Researcher: The target is a 3D domain-containing protein from Bacillales.

Target sequence: MWASFEITAYTAGKESTGKEPGDPGYGITASGKPVRPNHTIAVDWAVIPAGSIVKIEGLEPYYVVEDVGSDIKGNRIDIYMPELGDALQFGRQKRRVWIMKH

Starting minibinder: NRNSREAEAIRRRIEELRRRFFALFARYSSGRESGESERRIIAEMDRTFDEIVRLYVELARRQ

Modeller: Nothing here is measured; every structure and every effect on binding is a computed prediction.

Researcher: I'm tempted to drop the binder mutation Y56→S from the panel. Would that mean missing a better binder?

Modeller: Yes, predicted binding is far better, so it carries forward. Either side chain, on the binder's second helix, rests against target W98. Elsewhere, binder Y28 and I42 lose contact with target H39 and P61. These contacts don't explain the gain.

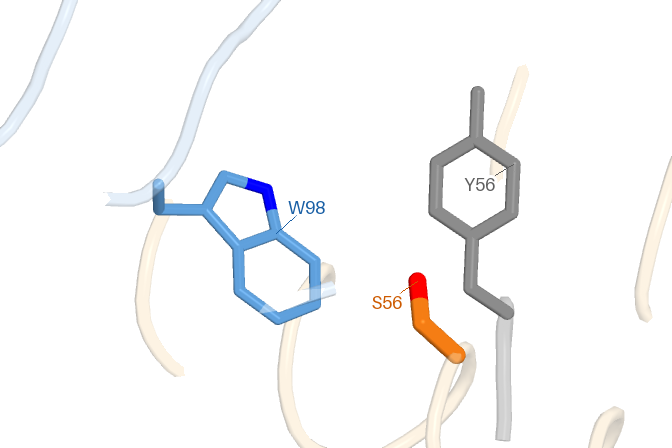
Y56→S beside target W98, with the old side chain gray, the new one orange and target residues blue. Only one of the repeated predictions is pictured each time, with dashes for its possible hydrogen bonds; only those that persist from model to model count as bonds in the text.

Researcher: What do F22→R and F25→H together do to the strength of the complex?

Modeller: They weaken it in the model. On the first helix, F22 covers target I53, M100 and H102, while arginine finds no steady partner. F25 spans target H39, I53, Y62 and V64; histidine keeps only I53. Polar replacements probably suit this largely hydrophobic surface poorly.

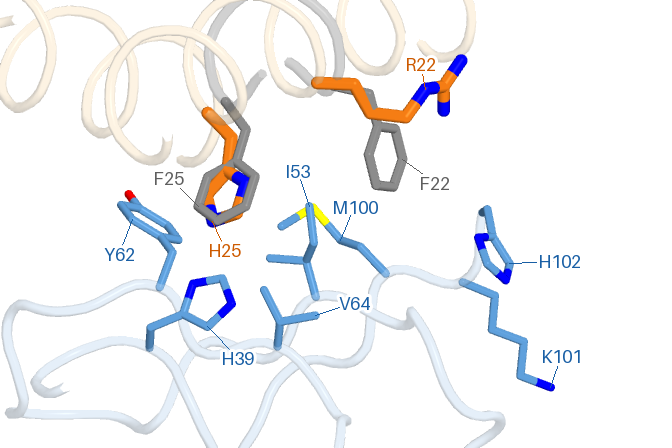
F22→R and F25→H near target I53, Y62 and M100.

Researcher: Is F49→K something I'd regret ordering, binding-wise?

Modeller: Probably; predicted binding gets worse. From the second helix, F49 contacts target W2, K55, Y62, W98 and M100. Lysine loses Y62 and M100, and likely brings an unwelcome charge beside K55. New contacts elsewhere don't compensate.

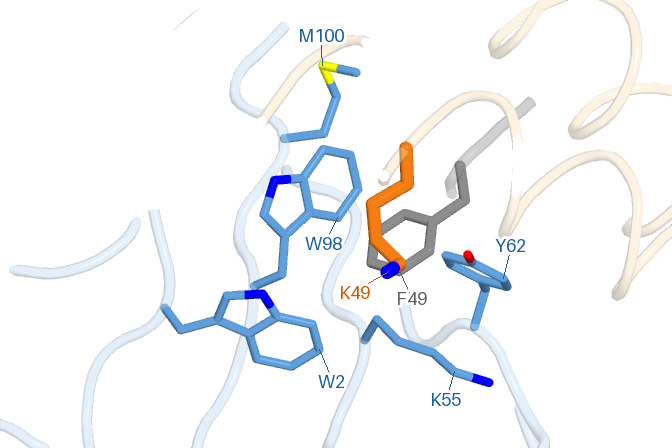
F49→K among target W2, K55, Y62, W98 and M100.

Researcher: Would you keep or drop the variant with F21→R, F22→L and F49→H?

Modeller: Drop it; predicted binding suffers badly, with no reliable placement on the target. First-helix F21 normally lies against target I53, Y62 and M100. Removing three interface phenylalanines plausibly strips the hydrophobic core, though I can't apportion blame.

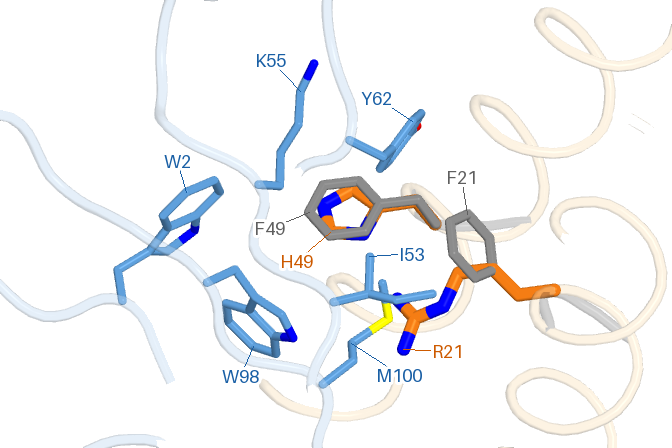
F21→R and F49→H, overlaid on the earlier pose, near target I53, Y62 and W98.

Researcher: Would skipping R18→H with F21→Y and V53→F mean missing a better binder?

Modeller: No, predicted binding declines sharply and the pose is uncertain. The mutations remove first-helix R18's hydrogen bond to the target K101 backbone, add a hydroxyl at a hydrophobic contact, and enlarge second-helix V53 against target W98. Crowding is one possible cause.

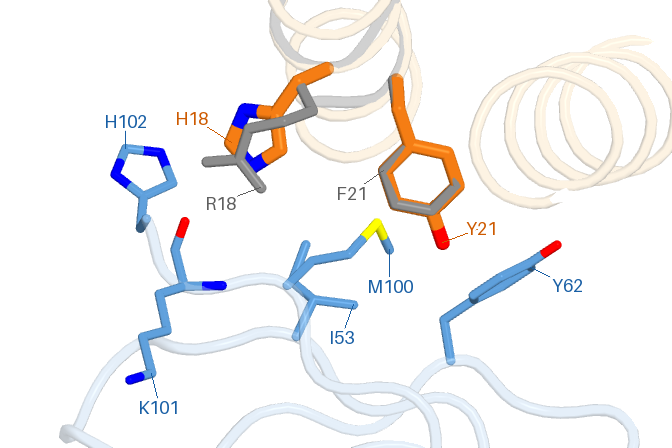
R18→H and F21→Y, overlaid on the earlier pose, near target Y62, M100 and K101.

Researcher: What do R18→I and I42→K do to the complex?

Modeller: They strengthen it in the prediction, and both carry forward. I18 only grazes target K101, giving up the hydrogen bond, while binder F22 gains contact with K101. On the second helix, I42 has no steady partner, but lysine forms a salt bridge with target E60 and leans on Y62. That charge pairing may drive the gain, though neither mutation appears alone.

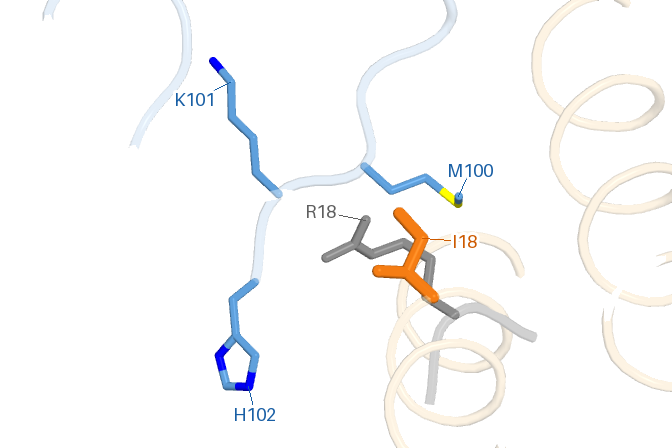
R18→I near target M100, K101 and H102.

Researcher: Would I regret ordering I18→L with F49→I?

Modeller: Probably; predicted binding is far worse, with no dependable pose. I18 contributes little contact, so I suspect the loss of F49's ring. Isoleucine is hydrophobic but may lack the breadth to reach from target W2 to Y62.

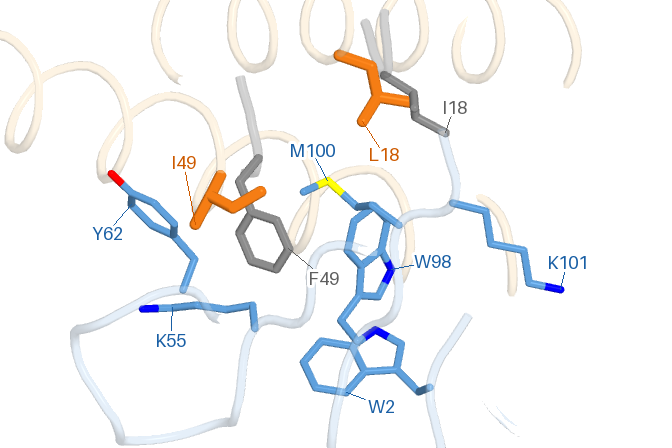
I18→L and F49→I near target K101, W2, Y62 and W98.

Researcher: Would you keep the M45→W variant or drop it?

Modeller: Drop it; modelled binding falls steeply. Both residues meet target Y62 from the second helix, but with tryptophan, binder F25 loses Y62 and binder S29 loses its backbone hydrogen bond to target R36. The rigid, bulky ring may displace the first helix.

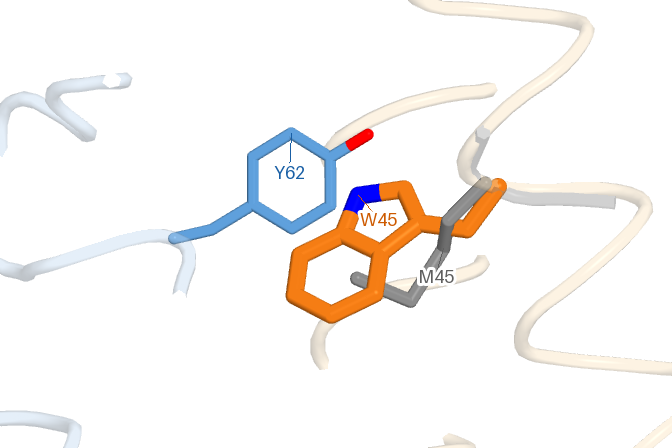
M45→W beside target Y62.

Researcher: I'm tempted to drop the combination I18→Q, F22→Y and V53→N. Would I miss a better binder?

Modeller: No, it is expected to bind far worse. Q18 reaches target M100, Y22 hydrogen-bonds to the backbone of target I53 and M100, and N53 trades contact with target W98 for a hydrogen bond to W2. Burying polar groups costs them their water, which these bonds may not repay.

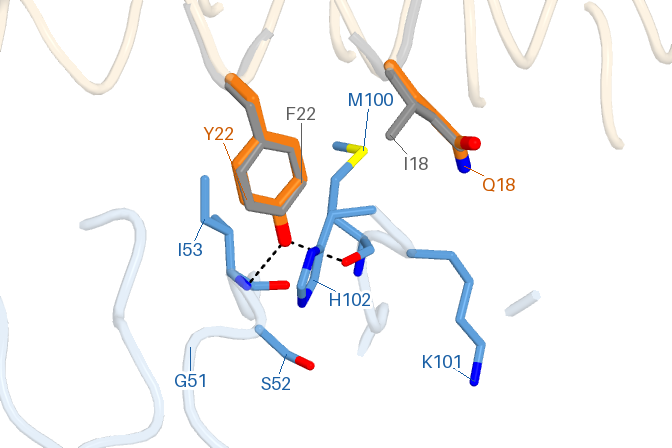
I18→Q and F22→Y near target I53, M100 and H102.

Researcher: How do F25→I, S29→M and S56→R affect the strength of the complex?

Modeller: They weaken it greatly in the model. I25 keeps only target I53. On the first helix, M29 touches target H39 but loses the backbone bond to R36, while R56 still meets target W98. The shrunken coverage at position 25 is a plausible contributor.

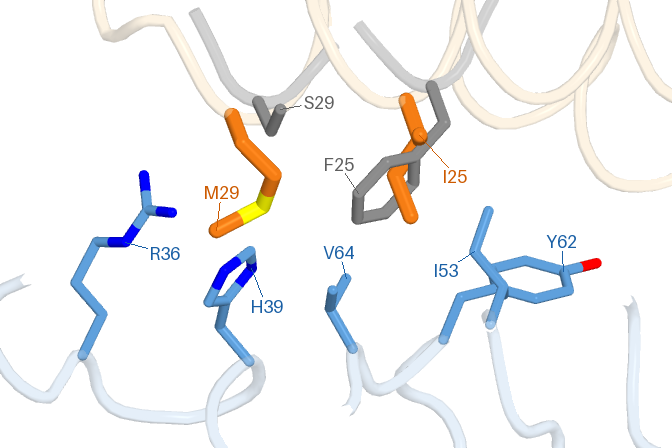
F25→I and S29→M near target R36, H39, I53 and Y62.

Researcher: Is I18→V with F25→L and F49→R an order I'd regret?

Modeller: Probably; predicted binding is much worse, and no pose is trustworthy. Two rings that meet target Y62 disappear, and arginine would put positive charge near target K55, as lysine does.

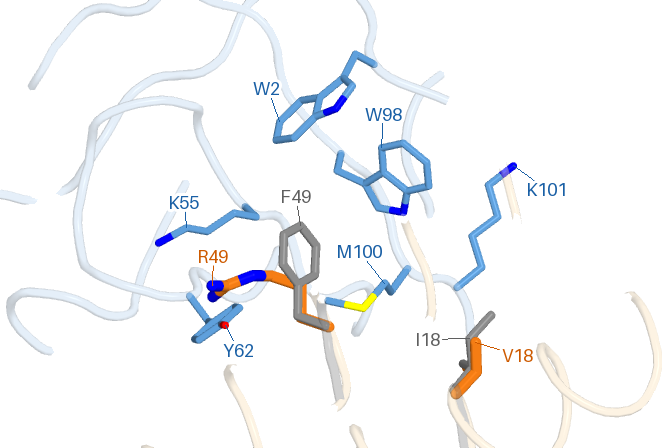
I18→V and F49→R, overlaid on the earlier pose, near target K101, K55 and W98.

Researcher: Keep or drop F22→A?

Modeller: Drop it; predicted binding suffers. Phenylalanine covers target I53, M100, K101 and H102, whereas alanine just brushes I53. This lone mutation suggests that the ring's coverage matters in itself.

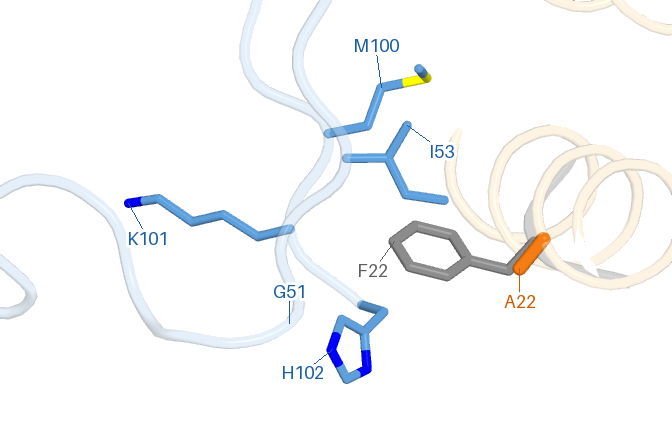
F22→A near target I53, M100, K101 and H102.

Researcher: If I leave out V57→A, do I miss a better binder?

Modeller: No, it is predicted to bind about the same, so valine stays. Neither residue at this second-helix position makes steady contact with the target.

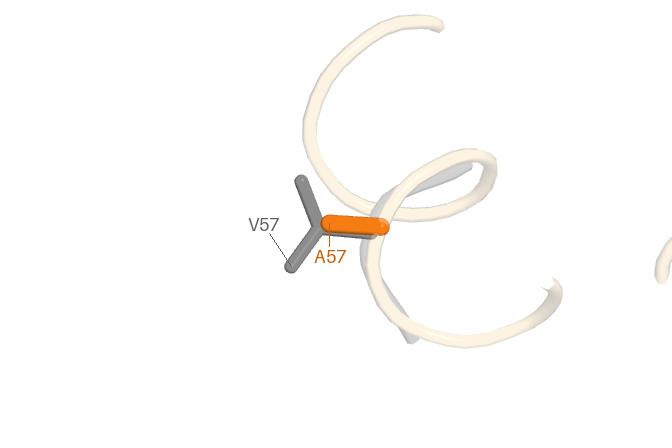
V57→A, with no target residue close enough to draw.

Researcher: What do F22→G, F25→L and F49→M do to the complex?

Modeller: They weaken it severely in the prediction. G22 only skims target I53 and H102, L25 keeps just I53, and M49 holds Y62 and M100 but loses W2, K55 and W98. Glycine may also loosen the helix.

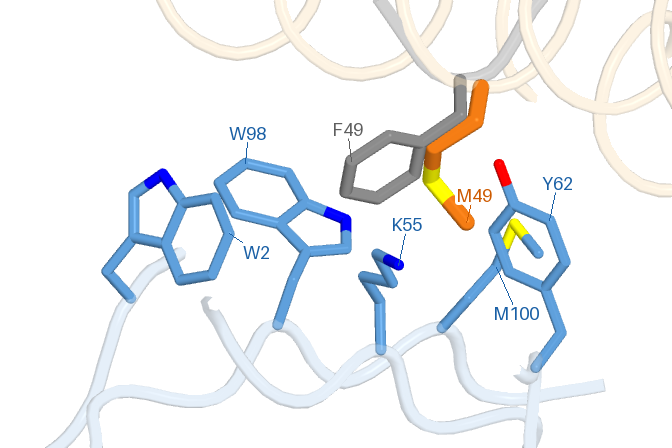
F49→M among target W2, K55, Y62, W98 and M100.

Researcher: Would I regret ordering E16→Q?

Modeller: Not really; predicted binding is essentially unchanged, and glutamate stays. This first-helix position has no steady target partner with or without its charge.

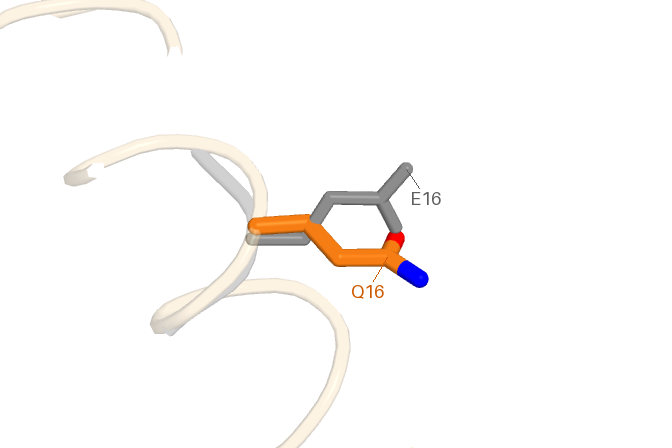
E16→Q, with no target residue in drawing range.

Researcher: Would you keep F21→M with F49→D?

Modeller: Drop it; predicted binding is far worse, without a credible pose. Methionine preserves hydrophobic character, whereas aspartate puts a short, charged group where a ring meets target W2, Y62 and W98. I suspect the aspartate more.

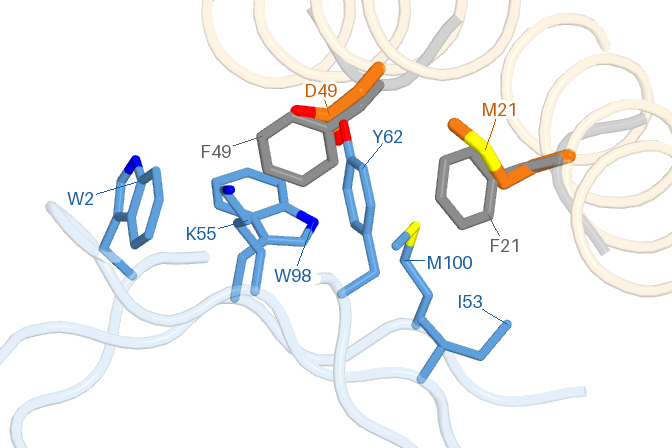
F21→M and F49→D, overlaid on the earlier pose, near target W2, Y62 and W98.

Researcher: I'm tempted to skip E33→Y with E36→A. Would I miss a better binder?

Modeller: No, modelled binding is about the same, so neither is adopted. Position 33 is in the binder's loop and 36 in its second helix; neither engages the target steadily, before or after.

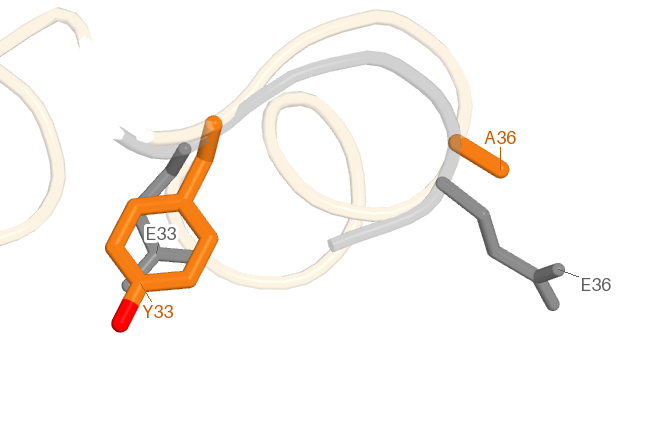
E33→Y and E36→A, with no target residue near enough to show.

Researcher: What do F21→M, F25→Y and E38→L do to the strength of the complex?

Modeller: They strengthen it in the model, and all carry forward. Y25 keeps the phenylalanine's contacts and adds a hydrogen bond to target H39. M21 releases target I53 but holds Y62 and M100. Second-helix position 38 has no steady partner either way. Binder I18 and F22 also gain target M100 and S52 respectively, and binder M45 gains a backbone hydrogen bond with Y62. Adding a bond while preserving the ring is an appealing explanation, but this step doesn't isolate it.

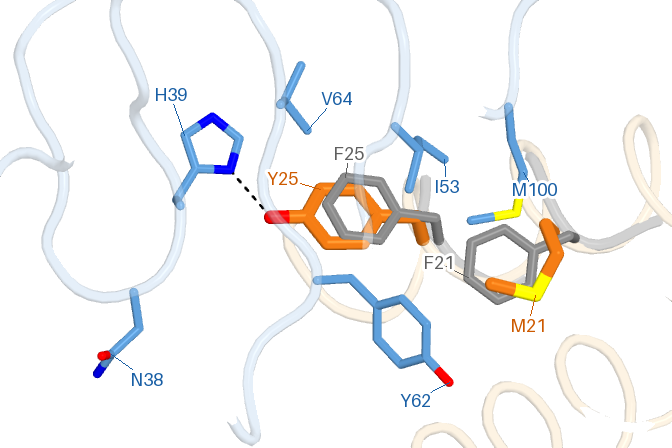
F21→M and F25→Y near target H39, I53, Y62 and M100.

Researcher: Is F22→W with Y25→L and M45→K something I'd regret ordering?

Modeller: Probably; predicted binding is far worse than for the best design so far. W22 shifts toward target G51 and V64, abandoning M100, K101 and H102. L25 retains only target I53, and K45 still touches target Y62 but loses the backbone bond. Binder M21, S29 and K42 lose contacts too, suggesting a wider misfit.

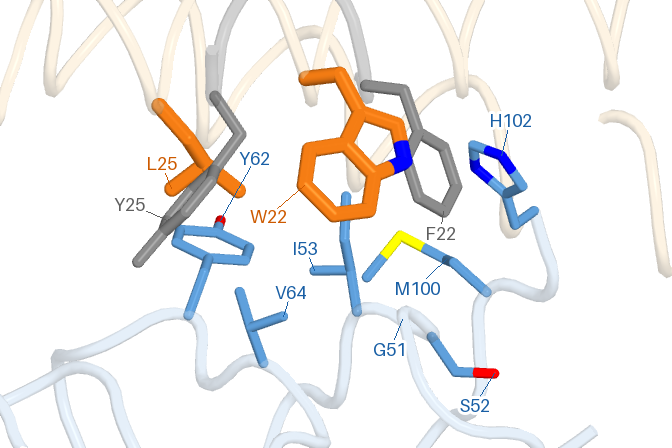
F22→W and Y25→L near target G51, I53, V64 and M100.

Researcher: Which design is best overall?

Modeller: The one carrying R18→I, F21→M, F25→Y, E38→L, I42→K and Y56→S. It has a confidently modelled interface and is predicted to bind far better than the start.

Final sequence: NRNSREAEAIRRRIEELIRRMFALYARYSSGRESGESLRRIKAEMDRTFDEIVRLSVELARRQ

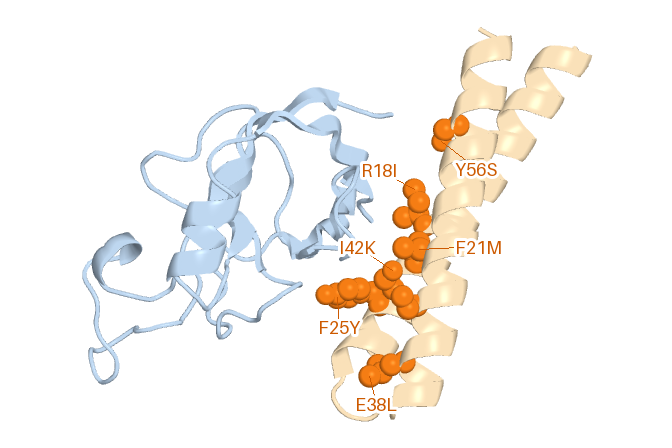
The final complex, with the target pale blue, the binder pale orange and mutated side chains as orange spheres.

Researcher: What does this target want from a binder?

Modeller: The predictions favor broad hydrophobic coverage of target I53, Y62, W98 and M100. That means phenylalanine at binder positions 22 and 49, tyrosine or phenylalanine at 25, methionine or phenylalanine at 21, and flexible methionine at 45. Around that core, they favor small serine at 56 and, with less certainty, isoleucine at 18 and lysine at 42 facing target E60. Binder S29 and D46 supply hydrogen bonds to target R36 and Y62, and I52 and V53 cover W98.

They disfavor charge at 49, shrinking 22 and tryptophan at 45. Combinations that replace the ring at 25 or 49 with an aliphatic chain also fare poorly, and extra hydrogen bonds alone are no guarantee of better predicted binding.